# Fitting a nanobody to an archaeal DUF3892 protein

How does a binder grip a surface where oily side chains, charged groups and exposed backbone lie side by side? Burying the oily parts is generally favorable, but any polar group covered along with them gives up its water and needs a new partner. This is the problem posed by a patch of strands and loops on an archaeal DUF3892 domain-containing protein.

Target sequence: MAKWADYLISEVKYGKNHLIEEVKFHTDVDGVISEPKMVDRSQIAHNVKNGKTYRIIFHSLKGWKLGNLINVLRVSGDYFIRIDKNKVDRDFLGQIPEF

Starting nanobody (VHH): EVQLVESGGGLVQPGGSLRLSCAASGFTSSNFQMGWFRQAPGQEREFVAWILWSTGSAYYSDSAKGRFTISRDNAKNTVYLQMNSLKPEDTGVYFCAKSDYLTRRPDNYDSWGQGTQVTVSS

All structures and outcomes here are computed, and none comes from an experiment. Residues are numbered sequentially along each chain, without an antibody numbering scheme.

The starting design uses all three of its binding loops, CDR1 to CDR3, to reach target K3, W4 and the stretch from K62 to N68. Each trial makes one mutation in the reference, meaning the best design so far, and is compared with it. The starting design is the first reference.

## Trial 1: Y101R

Binder Y101, in CDR3, lies along target K62, G63, W64 and K65. What happens when arginine takes its place?

Prediction: Predicted binding is far weaker, and the mutation is dropped. No reliable bound arrangement emerges. Losing the aromatic ring may be costly, as may bringing a positive charge near the target's lysines.

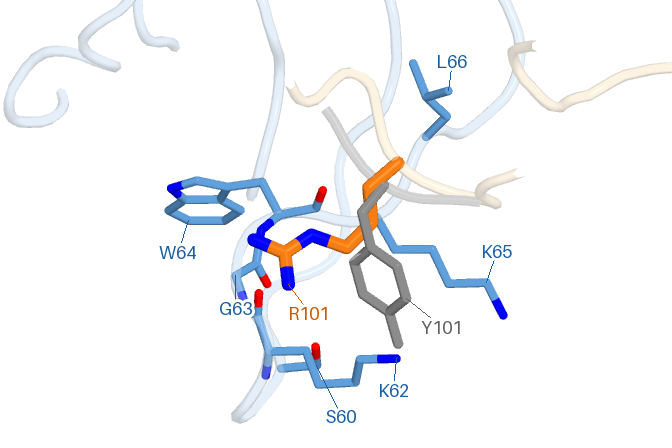
Y101R overlaid on the reference pose, with the old side chain in gray, the new one in orange and target S60 and K62 through L66 in blue. Here and below, any dashes link polar atoms that lie close in one sampled model; the text goes by what most predictions agree on, which may be fewer bonds.

## Trial 2: L52F

In CDR2, binder L52 rests against target W4 and L66. How does phenylalanine fare there?

Prediction: The variant underperforms badly in silico, so L52 stays. The nanobody can no longer be placed with confidence. Since both residues are hydrophobic, the likely problem is shape, with a rigid ring too bulky for the space leucine occupies.

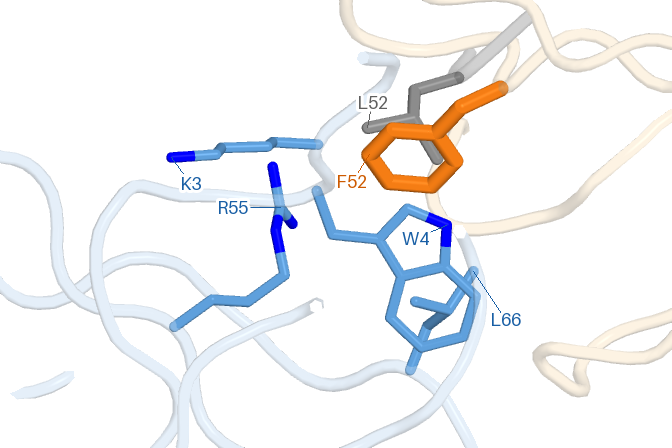
L52F beside target K3, W4, R55 and L66.

## Trial 3: Q33V

Binder Q33, in CDR1, hydrogen-bonds to target W4 and leans on L66. What does valine do here?

Prediction: The predicted effect is strongly negative, and the reference stands. There is no trustworthy complex to inspect, but valine is shorter and its side chain cannot hydrogen-bond, either of which could matter.

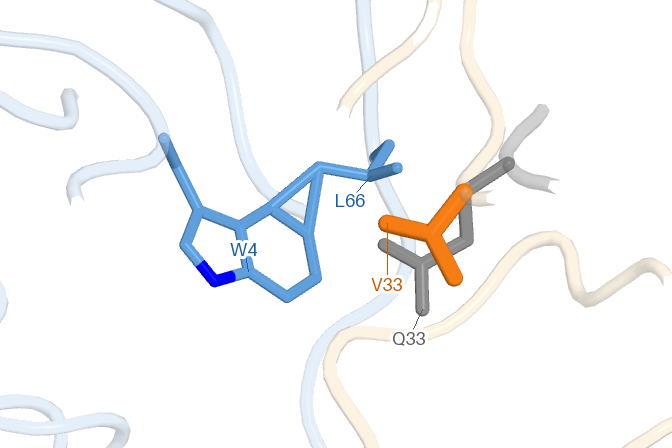
Q33V with target W4 and L66.

## Trial 4: Q33L

What if binder Q33, with its hydrogen bond to target W4 and its contact with L66, becomes leucine instead?

Prediction: This is a poorer predicted binder, and Q33 is retained. Leucine only grazes target W4 and L66, while binder L102 loses its packing against target W64 and K65. Being closer to glutamine in length may make leucine less damaging than valine, though it too lacks the amide.

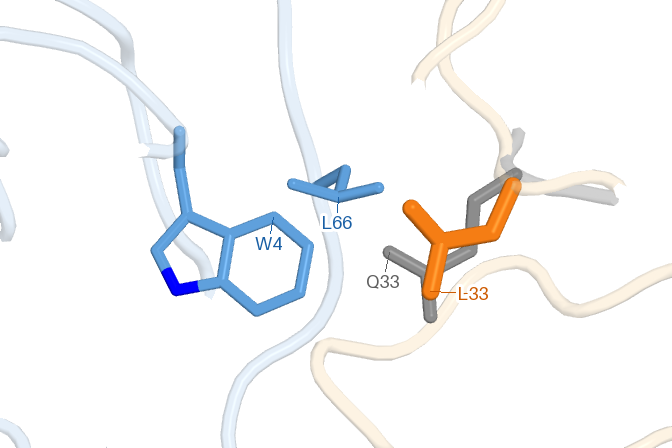
Q33L with target W4 and L66.

## Trial 5: L102S

Binder L102, in CDR3, sits among target W4, L8, I57, W64, K65 and L66, and its backbone hydrogen-bonds to that of W64. What follows from a change to serine?

Prediction: Modelled binding is much weaker, so leucine remains. The variant finds no dependable position on the target. Serine has the same backbone groups, which suggests that the loss comes from leaving a largely hydrophobic hollow unfilled.

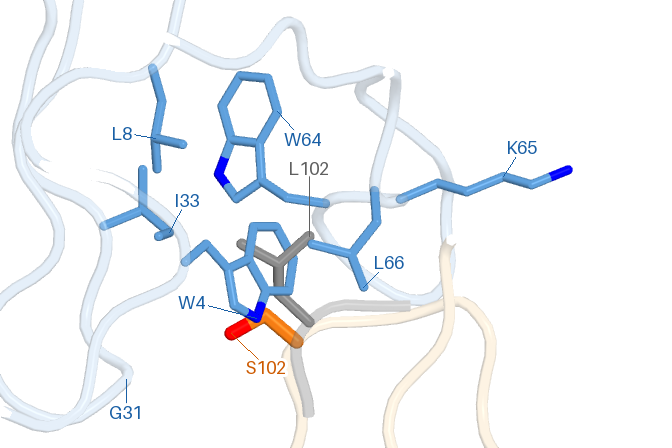
L102S among target W4, L8, G31, I33, W64, K65 and L66.

## Trial 6: N108I

Binder N108, in CDR3, forms a hydrogen bond with the backbone of target K62. How does isoleucine compare?

Prediction: It outperforms the reference in silico, and N108I is carried forward into the new reference. The hydrogen bond is gone and I108 only brushes target K62. Binder L102 also loses its packing against target L8, I57 and K65. These contacts do not explain the gain.

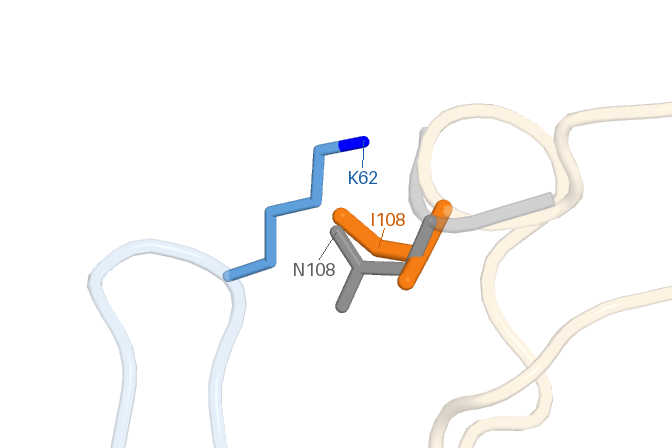
N108I next to target K62.

## Trial 7: T55F

Binder T55, in CDR2, makes only glancing contact with target R55 and L69. What comes of putting phenylalanine there?

Prediction: The predicted effect is negative, and T55 is kept. The ring does settle against target T53 and L69, so the added contact brings no net benefit. Where the cost arises is unclear.

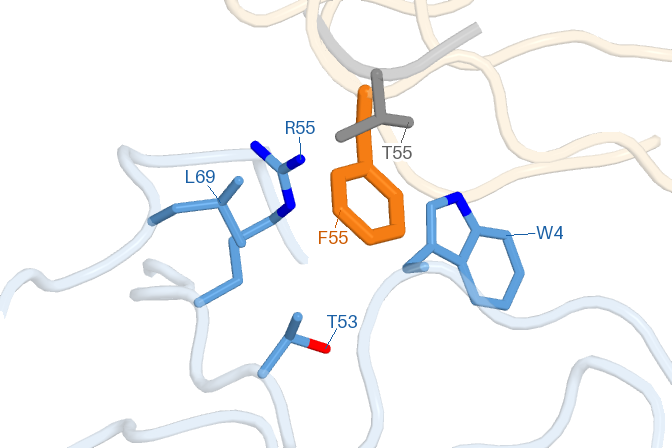
T55F with target W4, T53, R55 and L69.

## Trial 8: Q33V

With N108I in place, binder Q33 still hydrogen-bonds to target W4. How does valine fare in this background?

Prediction: The variant is a far poorer predicted binder and is set aside. As before, no convincing complex forms in the calculation. N108I apparently cannot make up for the loss of glutamine's reach and polar tip.

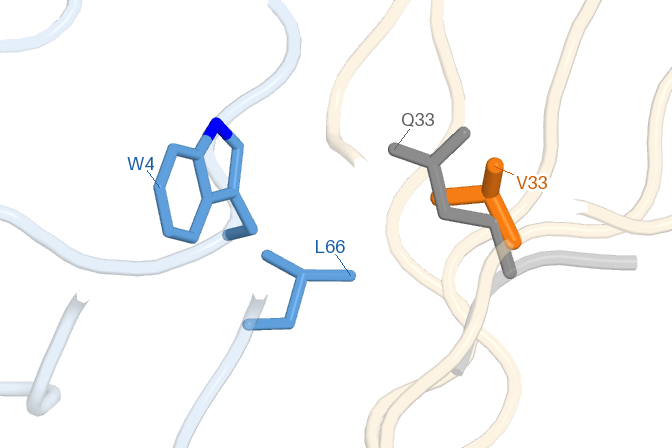
Q33V near target W4 and L66.

## Trial 9: Y101Q

The ring of binder Y101 covers the target from K62 to K65. What is the effect of glutamine, which is polar but uncharged?

Prediction: Computed binding is far weaker, leaving the reference unchanged. The bound geometry is uncertain. Because glutamine adds no charge, repulsion alone seems an insufficient account of this position, and the missing ring becomes the likelier cause.

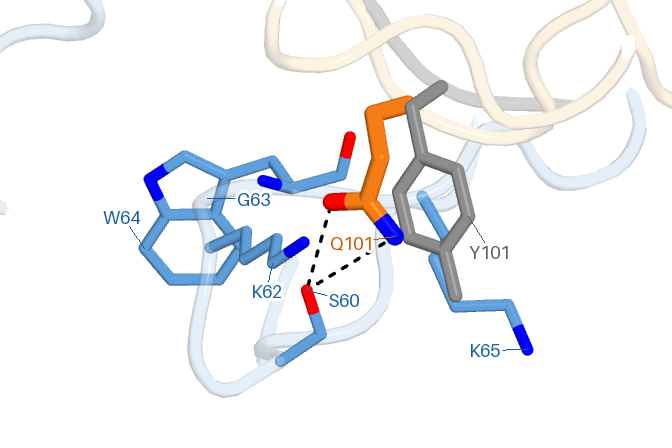
Y101Q alongside target S60 and K62 through K65.

## Trial 10: Y101L

Leucine is hydrophobic without being aromatic. What happens when it replaces binder Y101 against target K62, G63, W64 and K65?

Prediction: It underperforms by a wide margin in silico and is not adopted. No firm placement is found. Hydrophobicity alone appears inadequate, perhaps because a flat ring can lie close to the backbone around target G63 in a way that a branched chain cannot.

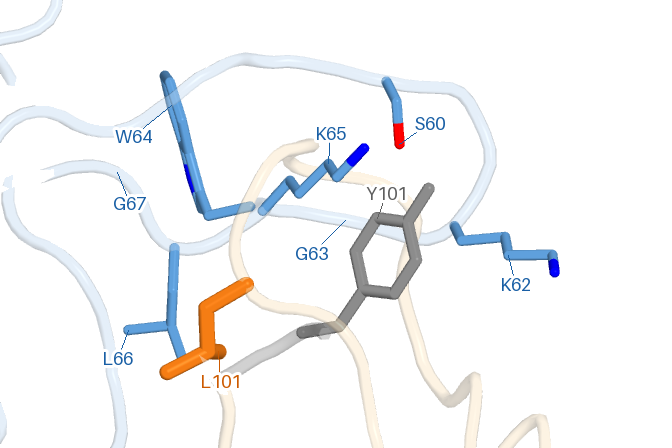
Y101L overlaid on the reference pose, with target S60 and K62 through G67.

## Trial 11: Q33L

In the N108I reference, what does leucine do in place of binder Q33, the hydrogen-bond partner of target W4?

Prediction: Predicted binding is weaker, so glutamine stays. This time leucine sits snugly against target W4 and L66, although binder L102 again loses its packing with target W64. Nonpolar contact does not seem to repay the lost hydrogen bond.

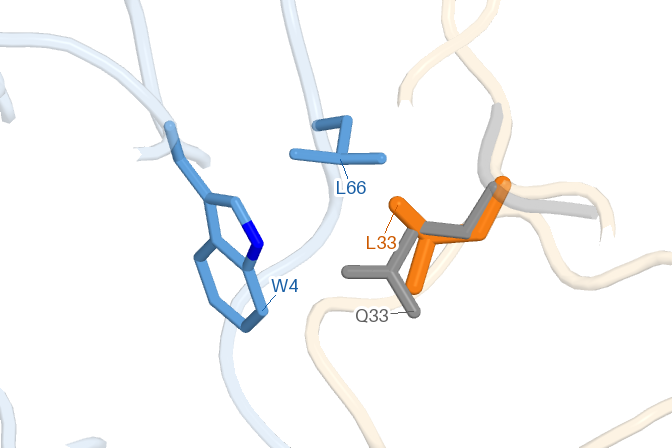
Q33L near target W4 and L66.

## Trial 12: Y101A

Alanine trims binder Y101, which spans target K62 to K65, down to a methyl group. How does the design respond?

Prediction: The predicted effect is sharply negative, and Y101 is retained. The calculation yields no credible pose. Arginine, glutamine, leucine and alanine differ widely yet share this outcome, which points to something tyrosine itself supplies, probably its broad aromatic face.

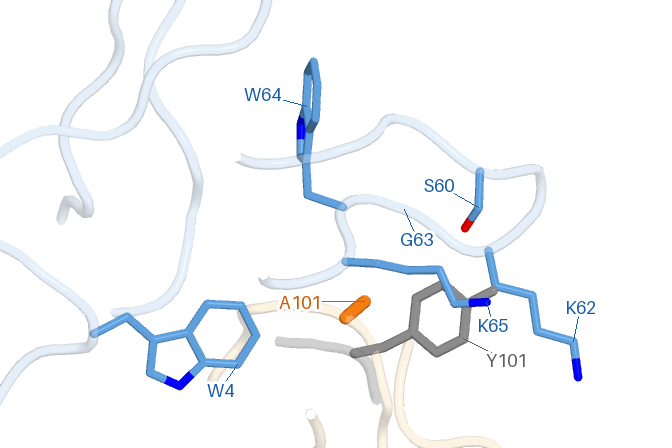
Y101A with target W4, S60 and K62 through K65.

## Trial 13: Y59L

Binder Y59, in CDR2, touches M1 at the start of the target chain. What changes with leucine?

Prediction: Predicted binding is about the same, and the reference keeps Y59. Leucine contacts target A2 and D30 instead. One peripheral contact seems to be traded for others of similar worth.

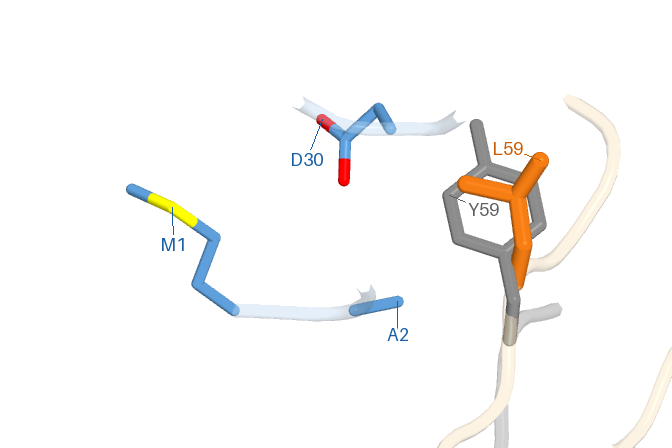
Y59L with target M1, A2 and D30.

## Trial 14: D100R

Binder D100, in CDR3, lies against target K65 and shares a backbone hydrogen bond with L66. What does reversing its charge with arginine do?

Prediction: The result is a poorer predicted binder, which is discarded. The packing and the backbone bond both survive, but arginine puts a positive charge close to that of target K65. Repulsion is the likely cost.

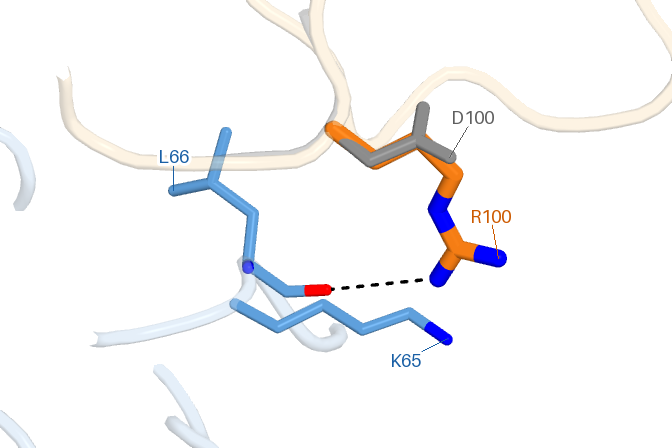
D100R beside target K65 and L66.

## Trial 15: D100M

What if uncharged methionine replaces binder D100, next to target K65 and backbone-bonded to L66?

Prediction: The predicted effect is roughly neutral, and D100 stays. Methionine preserves both interactions. A negative charge therefore appears dispensable here and a longer side chain acceptable, supporting the idea that arginine's problem is its positive charge.

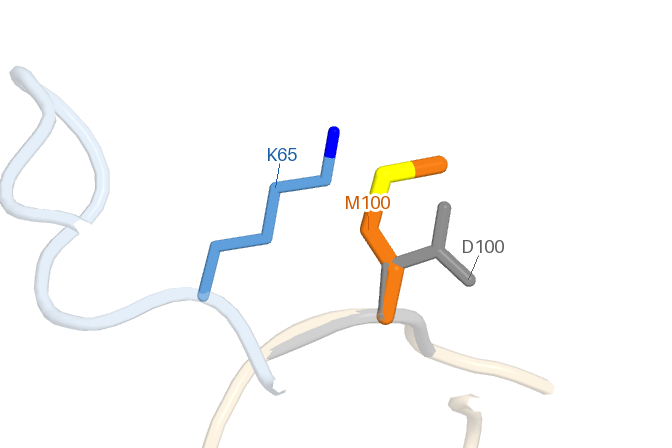
D100M beside target K65.

## Trial 16: Y101R

Binder Y101 runs along target K62 to K65 in the N108I reference, just as in the starting design. How does arginine behave in this setting?

Prediction: Once more it underperforms heavily in silico, and tyrosine is kept. With no well-defined complex to examine, the simplest reading is that the ring matters whichever of the two residues occupies binder position 108.

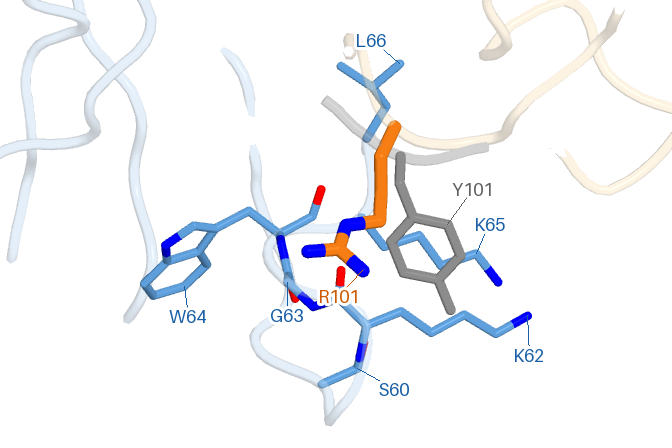
Y101R overlaid on the reference pose, with target S60 and K62 through L66.

## Trial 17: W50A

Binder W50, in CDR2, presses against target K3 and W4. What results from exchanging it for alanine?

Prediction: Binding is expected to be weaker, so W50 remains. Alanine makes no lasting contact with the target. Binder Y59 now reaches target W4, but binder Q33 loses its hydrogen bond to that residue and binder L102 its packing against target W64. The large indole probably helps hold neighboring contacts in position as well as making its own.

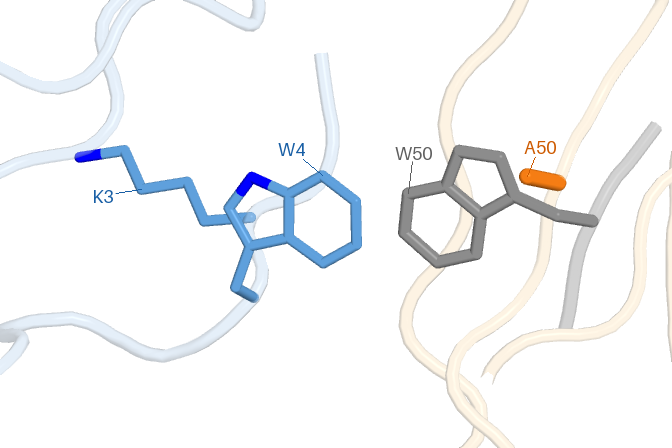
W50A with target K3 and W4.

## Trial 18: S54D

Binder S54, in CDR2, hydrogen-bonds to R55 on a strand of the target. What happens with aspartate?

Prediction: The variant is a better predicted binder, and S54D joins N108I in the reference. The hydrogen bond becomes a salt bridge with target R55. Aspartate probably helps by adding charge attraction where a polar contact is already within reach.

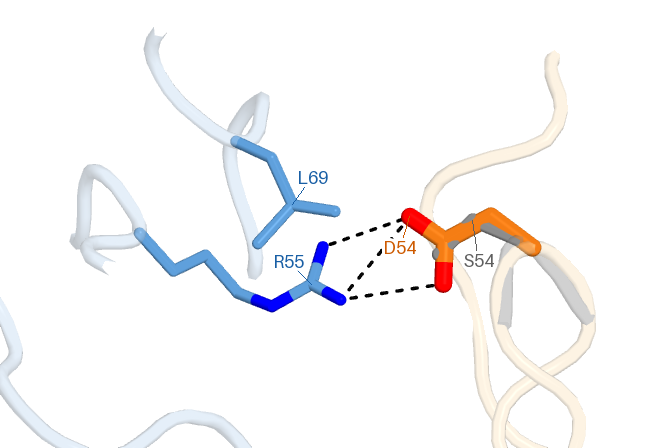
S54D with target R55 and L69.

## The S54D+N108I design

The best design overall carries S54D+N108I and far outperforms the starting nanobody in silico. Its interface is predicted with moderate confidence and includes a hydrogen bond from binder R104 to the backbone of target D30.

Final sequence: EVQLVESGGGLVQPGGSLRLSCAASGFTSSNFQMGWFRQAPGQEREFVAWILWDTGSAYYSDSAKGRFTISRDNAKNTVYLQMNSLKPEDTGVYFCAKSDYLTRRPDIYDSWGQGTQVTVSS

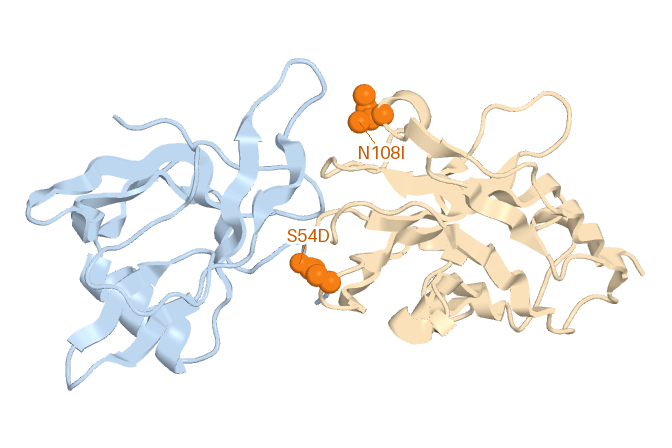
The whole final complex, with the target in pale blue, the binder in pale orange and the S54D+N108I side chains as orange spheres.

## What does this target want from a binder?

The predictions favor a CDR3 that pairs with a target strand, through backbone bonds from binder D100 to target L66 and from binder L102 to target W64. Binder Y101 lies over target K62 to K65, and every replacement tried is very costly, though other aromatic residues are untested. Binder position 102 appears to need a hydrophobic side chain such as leucine to fit among target W4, I57, W64 and L66.

Around target W4, the favored binder residues are a hydrogen-bonding glutamine at 33, a broad tryptophan at 50 and a compact leucine at 52. Aspartate at binder position 54 complements target R55, and isoleucine is preferred to asparagine at 108 for reasons the contacts leave open. There is some freedom at binder positions 59 and 100, which accept leucine and methionine respectively.

On the binder, the predictions argue against removing the rings at 50 or 101, making 102 small and polar, putting valine or leucine at 33, introducing phenylalanine at 52 or 55, and placing a positive charge at 100 beside target K65.